# Mutating a minibinder against hydroxyquinol 1,2-dioxygenase

The starting design is an 89-residue minibinder that lays its β-strands across a largely β-stranded surface of its target, hydroxyquinol 1,2-dioxygenase.

Target sequence: MQQTYLASLDNYRKGSIEIIKGQAGHYAMSNVFEVASHAAPYEKVVVGKNLKYVIETLRAEGVSPWFSASHDEFAVAIDGEIDVHFIKPSDGPLVGEETEGSVILEGEPSGQKMGFVRLRRGHQALLPAGAAYRFEARKTGVLLVQTIAGAASVEKWAQICIQ

Starting binder: MIPISKIKLKDLKDAEVTHSESRWMRNKNSPIDGLMESQPFELDGQEFLVIRYYQFKRKDGTLKLLERQVFLFDENNKESKVLAKSKED

In silico complex, binder last:
């Protein structure tokens, strides 16, 4: 019997961190699955960085908090099957125009529910400026989000690369 | 089976791409544009995903590449690596 390789996020090798050209503001982590496996669900962990512009990984498991940003962000599914739900807020901006990165909302904002987009490996969704969005994992997986670093962004590995 | 460690940027030329998406990130308050491309592909019957992230500086109607990061993912073995990581002048 030929066994199909089955891997969980918990079984990945420990990730490594590479600082691009010795600059701590420019780095990329080589094992994104391992990073996601060690993070809390939907914790936005930076895995690629060029100064303020980041790629964050999220382990998609269950339902996320609602997020919003004052600028566009993009999500890509690497693994699993993840629905992205949207609300168009009714009471004006949820996030100040000058705020960088996404913020975690205290709950579901008032507004018009705009449906969802279902993402599988390689599929992208625009996370439009001013919209509220929430992830729901139909199958546990991994997302990448391209954004600007903000209060919700977590840099777990930058200090390791200085050593 | 091709281990992810043996795959190089040049090998992507022979890949059978089944889907390609690109999205631009523009910030009104910054001269820097981001571009993210995602391409699932097969190589020797094995499935991979490449994500290319580019940053460009906008100046006088011209785009100058500032940085490129290329990630390779093997969903089946839950492995990833950086294929290219450079700051372009």
């Amino acid at each position: 019997m030929q066994q199909t390789y089955l891997a969980s996020l918990d079984n990945y090798r420990k990730g490594s961190i590479e600082i691009i050209k010795g600059q701590a503001g420019h780095y990329a982590m080589s094992n994104v699955f391992e990073v996601a496996s060690h993070a809390a669900p939907y914790e936005k962990v930076v895995v690629g960085k060029n100064l303020k512009y980041v790629i964050e990984t999220l382990r998609a498991e269950g339902v996320s908090p609602w997020f919003s940003a004052s600028h566009d962000e993009f999500a890509v599914a690497i693994d699993g099957e993840i629905d992205v739900h949207f609300i168009k807020p009714s009471d004006g901006p949820l996030v100040g125009e000058e705020t960088e990165g996404s913020v975690i909302l205290e709950g579901e904002p008032s507004g018009q529910k705009m449906g969802f987009v279902r993402l599988r490996r390689g599929h992208q969704a625009l996370l439009p400026a001013g919209a509220a969005y929430r992830f729901e994992a139909r199958k546990t997986g991994v997302l990448l989000v391209q954004t600007i670093a903000g209060a919700a962004s977590v840099e777990k590995w930058a200090q390791i690369c200085i050593q | 089976m091709i281990p992810i460690s043996k795959i190089k940027l040049k090998d992507l030329k022979d890949a059978e791409v089944t889907h390609s998406e690109s999205r631009w990130m523009r910030n009104k308050n910054s001269p820097i544009d981001g571009l993210m491309e995602s391409q699932p592909f097969e190589l020797d019957g094995q499935e991979f995903l490449v994500i290319r992230y580019y940053q460009f500086k906008r100046k006088d109607g011209t785009l100058k590449l500032l940085e490129r990061q290329v990630f390779l993912f093997d969903e089946n073995n839950k492995e990833s690596k950086v294929l290219a990581k450079s700051k372009e002048d």

In the middle, binder M36, L49, I51 and F73 cover a hydrophobic patch formed by target V76, I78 and L144. Around it, binder E21 and S38 hydrogen-bond to target Q124, while binder E47 and K78 form salt bridges with target R121 and D79.

All structures and binding effects here are computed, not measured. Each design is compared with the baseline, the best design so far.

## S80Y

Binder S80 hydrogen-bonds to the backbone of target S30 and V32 and touches target F33. Modeling suggests that with S80Y the binder loses much of its affinity. It can no longer be placed reliably, perhaps because tyrosine's long, rigid side chain fits poorly here.

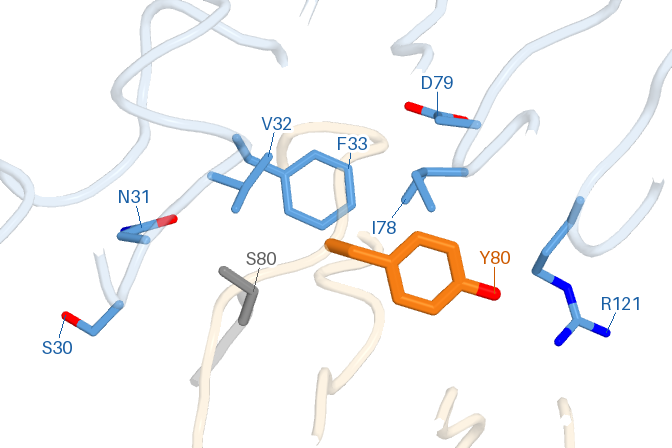
S80Y overlaid on the earlier pose, with the old side chain gray, the new one orange, and target residues including S30, V32 and F33 blue. In every panel, a dashed line is a polar contact in that particular model; the text goes by what most predictions agree on, which may be fewer bonds.

## I32L+D74S

Binder I32 rests on target Y53, while binder D74 grazes target F33. This design's affinity is estimated to be lower than the baseline's. Its pose is uncertain, so contacts cannot tell us which mutation is responsible.

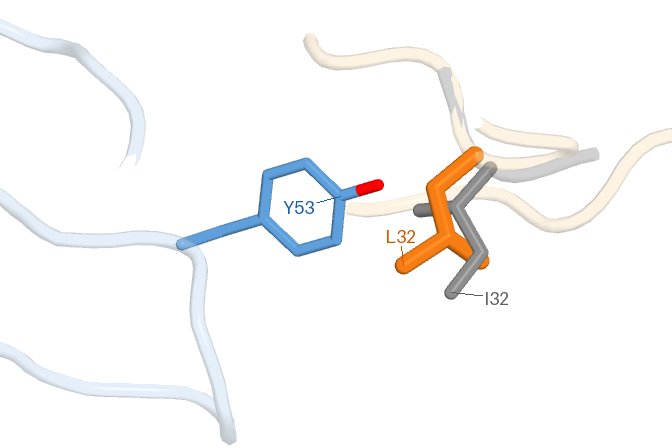
I32L beside target Y53.

## I32A+P40V+K78F

Binder I32 meets target Y53, P40 skims target R121 and G122, and K78 lies against target F33 while pairing with D79. Introducing these mutations sharply lowers predicted affinity. No dependable pose emerges; losing the lysine's charge or the isoleucine's bulk could contribute.

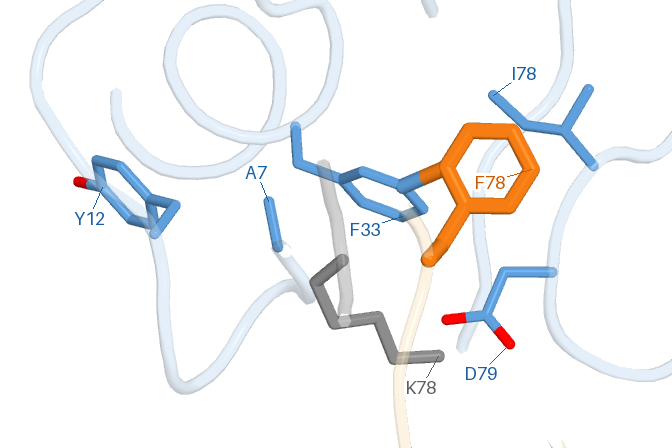
K78F near target F33 and D79.

## S30L+L49Y+F71L

Binder S30 hydrogen-bonds to target Y53, L49 covers target I78, R121 and G122, and F71 contacts target A28, V32 and I55. The design's computed affinity falls steeply. The binding mode is unresolved, though reshaping two hydrophobic contacts while removing a hydroxyl could spoil the fit.

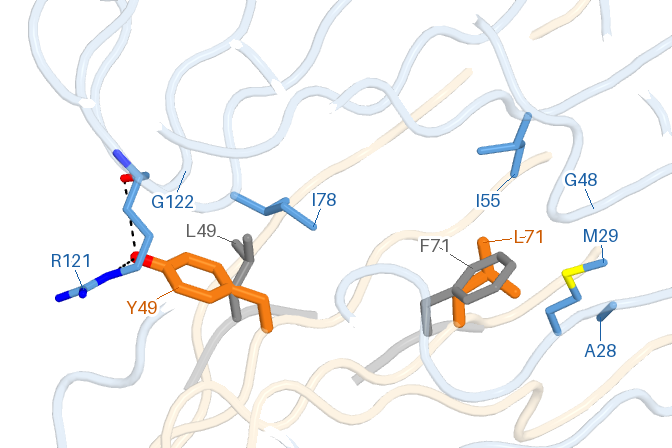
L49Y and F71L with target A28, I55, I78 and R121.

## N29K

Binder N29, in a loop, only brushes target E98. With N29K, the modelled binder appears to bind more tightly. The lysine lies against target E97 and hydrogen-bonds to its backbone, and a positive charge probably suits this acidic stretch. N29K is carried forward.

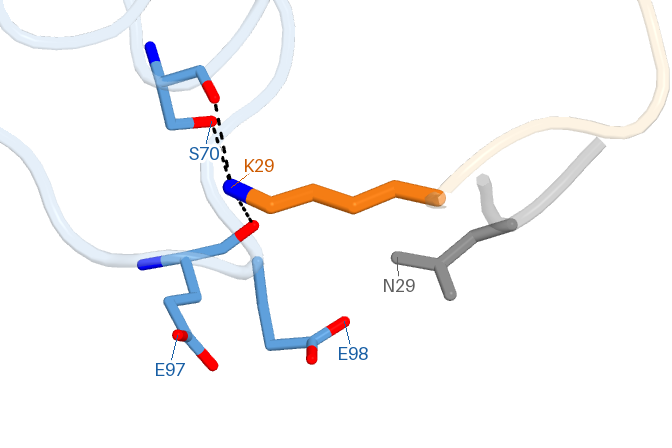
N29K near target E97 and E98.

## E67S+S80N

Binder E67 touches target N50, and S80 bonds to the backbone of target S30 and V32. Predicted affinity after these mutations is reduced. S67 hydrogen-bonds to target N50 and N80 keeps the backbone bonds, but binder I51 and F71 lose target L144 and V32, and K29 loses its bond to target E97. These losses may outweigh the local gains.

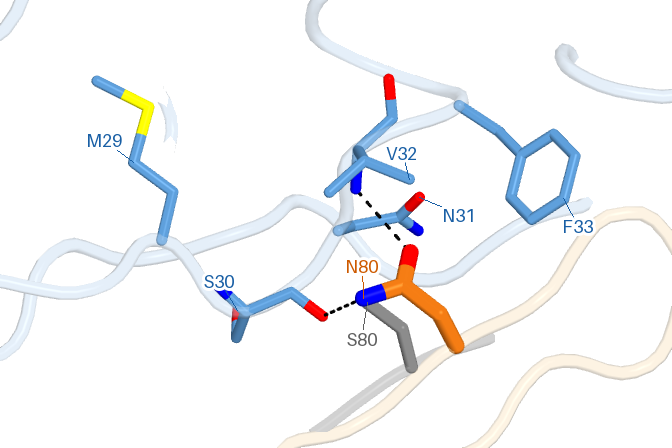
S80N with target S30, N31 and V32.

## V82F

Binder V82 sits among target I20, A28 and S30. Modeling suggests that V82F costs a great deal of affinity. There is no trustworthy pose to inspect, but a phenyl ring may be too large for this space.

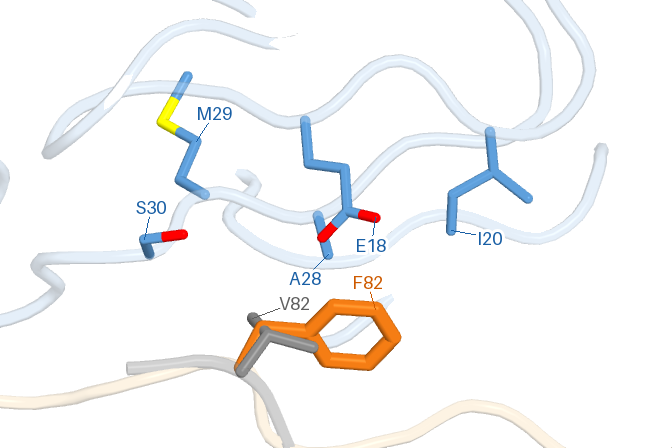
V82F among target I20, A28 and S30.

## P40H+E79K

Binder P40 and E79 make only glancing contact with target R121 and F33, respectively. Affinity is estimated to be far below the baseline's. The binder's placement becomes uncertain, and such faint original contacts do not explain the drop.

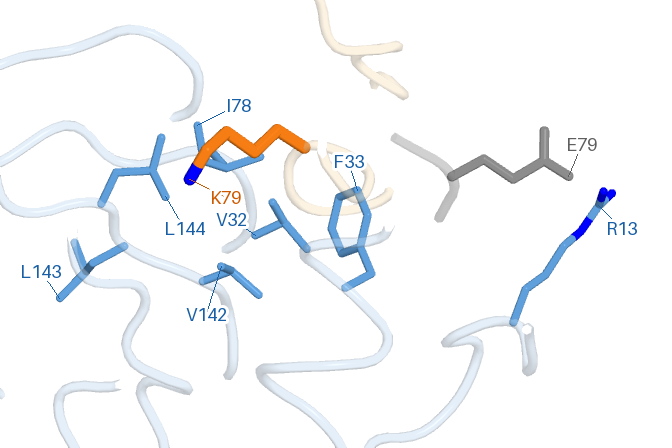
E79K overlaid on the earlier pose, with target R13, V32 and F33.

## R23W

Binder R23 lies across target F74 and Q124. Introducing R23W greatly lowers predicted affinity. The tryptophan keeps target F74 but trades Q124 for L126, and binder M36 and S38 lose their hydrogen bonds to target Q124. Disturbing that polar network probably costs more than new contacts elsewhere repay.

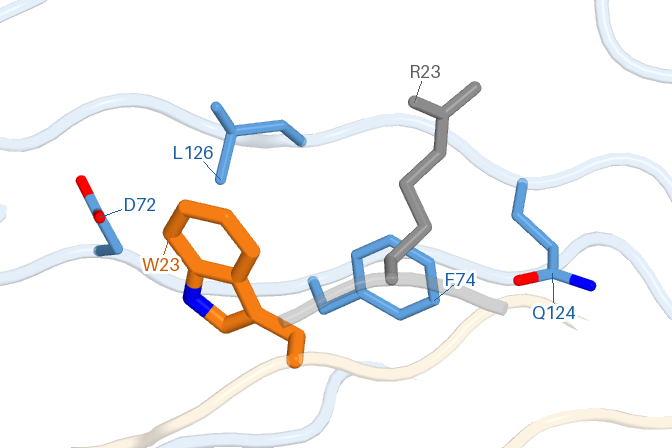
R23W with target F74, Q124 and L126.

## G34P+M36L+E75T

Binder G34 scarcely reaches target Q146, M36 covers target V76 and Q146, and E75 pairs with target R121 while lying near the like-charged target D79. This design's computed affinity increases.

P34 now meets target Y53 and Q146, L36 preserves the methionine's contacts, and T75 hydrogen-bonds to the backbone of target I78. Added packing and relief of charge repulsion may offset the lost salt bridge, though no single mutation can be credited. All three join the baseline.

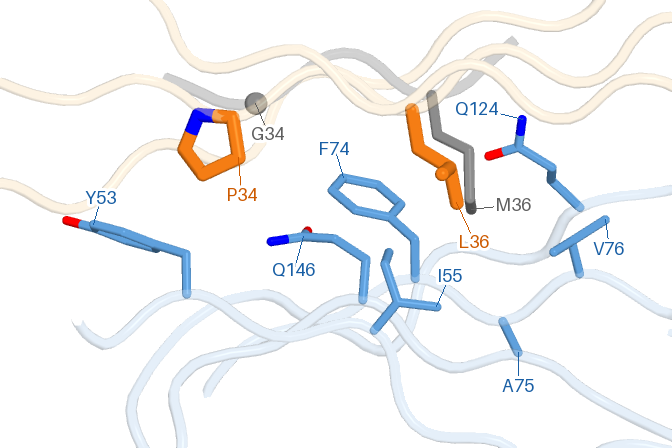
M36L and G34P with target Y53, V76 and Q146.

## E21S+N27H+K78R

Binder E21 hydrogen-bonds to target Q124, N27 grazes target I148, and K78 engages target F33 and D79. With these mutations, the modelled binder appears to bind about as tightly. S21 keeps only its backbone bond, H27 contacts target H71 and I148, and R78 preserves the salt bridge. Gains and losses may cancel, and the baseline stays.

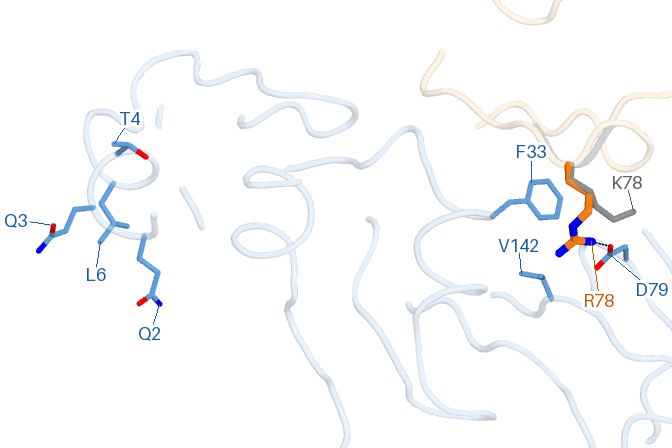
K78R beside target F33 and D79.

## S80E

Binder S80 still bonds to the backbone of target S30 and V32. Predicted affinity after S80E is greatly reduced. Glutamate bonds to the backbone of target N31, V32 and F33, but binder K29, P34 and I51 lose contacts. Accommodating a carboxylate here may unsettle the wider interface.

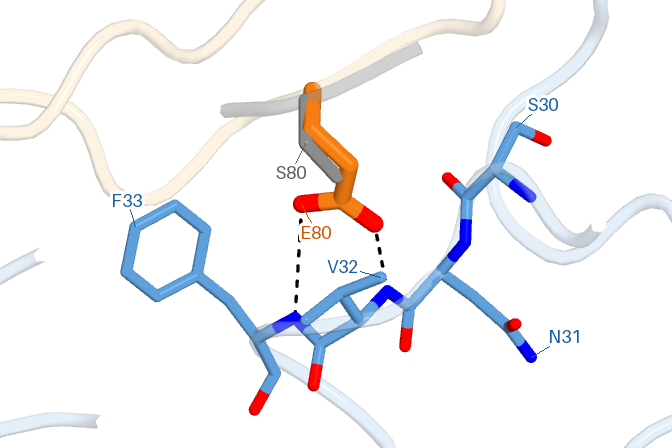
S80E against target N31, V32 and F33.

## M25G+Y53F

Binder M25 touches target F74, Q146 and I148, while binder Y53 contacts the target's own Y53, I55 and Q146. Modeling suggests that the binder gains affinity with this pair.

F53 reaches target L144 while keeping I55 and Q146, a fairly hydrophobic setting that may favor losing the hydroxyl. G25 makes little contact but may free its loop, since the backbone of binder R26 now bonds to target D72. Their contributions cannot be separated, and both are kept.

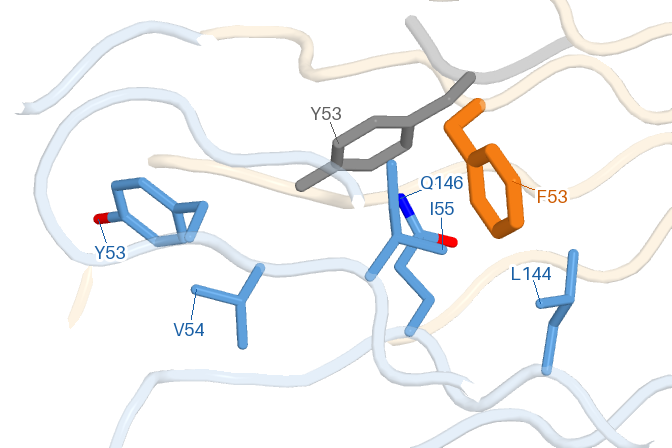
Y53F among target I55, L144 and Q146.

## P40I

Binder P40 lies at the fringe of target R121 and G122. The P40I design's affinity is estimated to be higher than the baseline's. Isoleucine itself hardly contacts the target, so the effect is probably indirect, perhaps through a relaxed strand. Binder H19 and E21 gain contact with target H123, although some hydrogen bonds disappear elsewhere. P40I is carried forward.

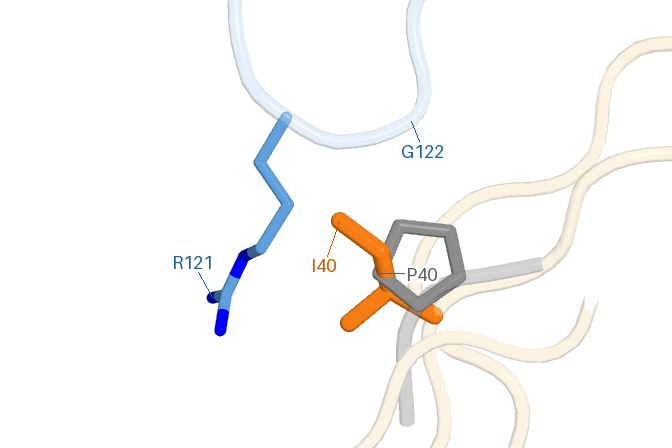
P40I near target R121 and G122.

## S80H

Binder S80 holds the backbone of target S30 and V32 and touches F33. Introducing S80H leaves predicted affinity about the same. Histidine bonds to the backbone of target N31 and V32 and stays against F33, suggesting that a compact polar ring can stand in for serine. The baseline keeps S80.

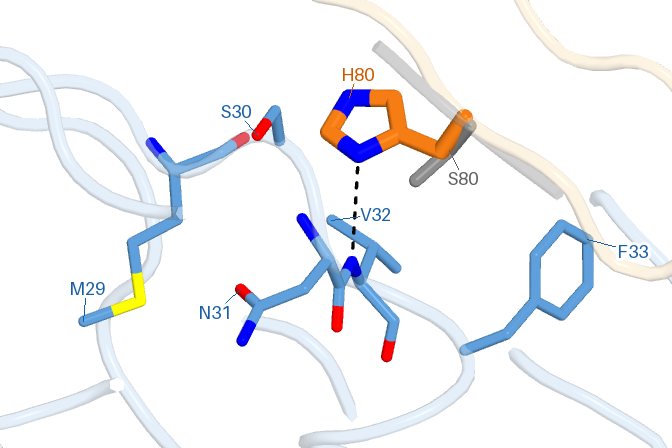
S80H with target N31, V32 and F33.

## L36H+E37P+K85Y

Binder L36 contacts target F74, V76 and Q124, E37 brushes target Q124, and K85 rests on target E18 and I20. The design's computed affinity decreases sharply. The pose shifts: H36 loses the hydrophobic contacts, Y85 moves to target K21, H26 and Y27, and binder E21 releases target Q124. A polar residue on the hydrophobic patch or a proline in the strand could be responsible.

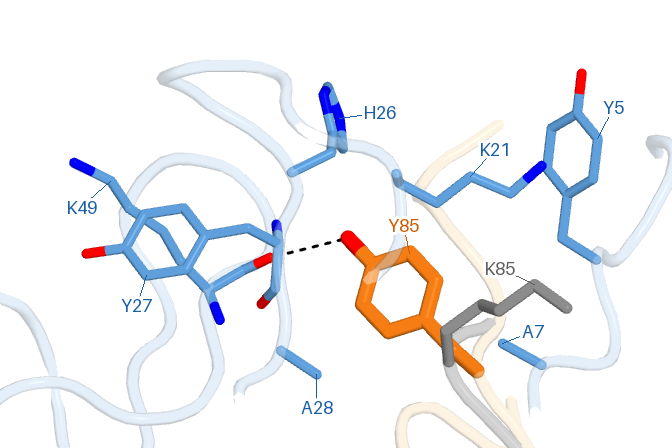
K85Y with target K21, H26 and Y27.

## L35K+L66F+Q69E

Binder L35 skims target Q146, L66 touches target L51, and Q69 bonds to the backbone of target Y27. The mutated binder is predicted to bind about as tightly. K35 remains peripheral, F66 moves to target Y53, and E69 meets target I55. Backbone bonds gained elsewhere may balance contacts lost by binder I32 and P34. These mutations are not kept.

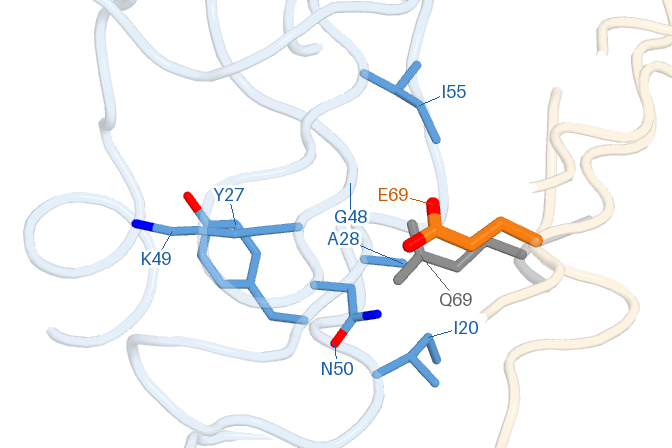
Q69E near target Y27 and I55.

## The final design and what the target wants

The best design is M25G+N29K+G34P+M36L+P40I+Y53F+E75T. It has a confidently modelled interface and is predicted to bind far better than the starting design.

Final sequence: MIPISKIKLKDLKDAEVTHSESRWGRNKKSPIDPLLESQIFELDGQEFLVIRFYQFKRKDGTLKLLERQVFLFDTNNKESKVLAKSKED

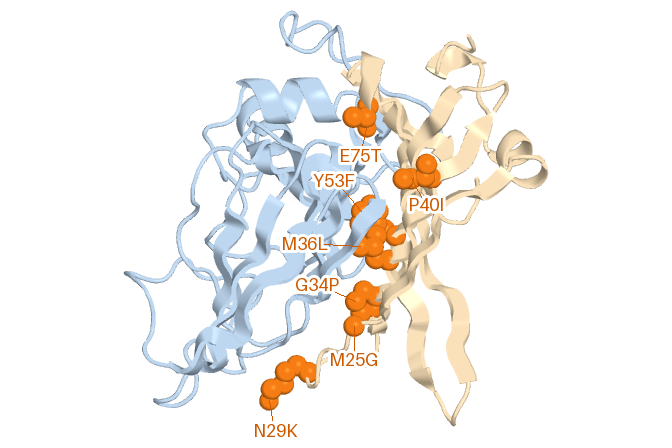
The final complex, with the target pale blue, the binder pale orange and the mutated side chains as orange spheres.

The predictions favor a hydrophobic center, with binder L36, L49, I51, F53 and F73 covering target I55, F74, V76, I78 and L144, and binder I32 and P34 against target Y53. Around it, they favor binder E21, R23 and S38 at target Q124, an acid at binder 47 facing target R121, and positive side chains at binder 29 and 78 facing target E97 and D79. Isoleucine is favored at binder 40, while neutral T75 and flexible G25 are supported only in combination with other mutations.

Binder position 80 does best with serine or histidine bonding to the target's backbone. The predictions argue against tyrosine or glutamate there, against phenylalanine at binder 82 and against tryptophan at binder 23. They also caution against judging a mutation by its own contacts, since a local gain can come with losses across the interface.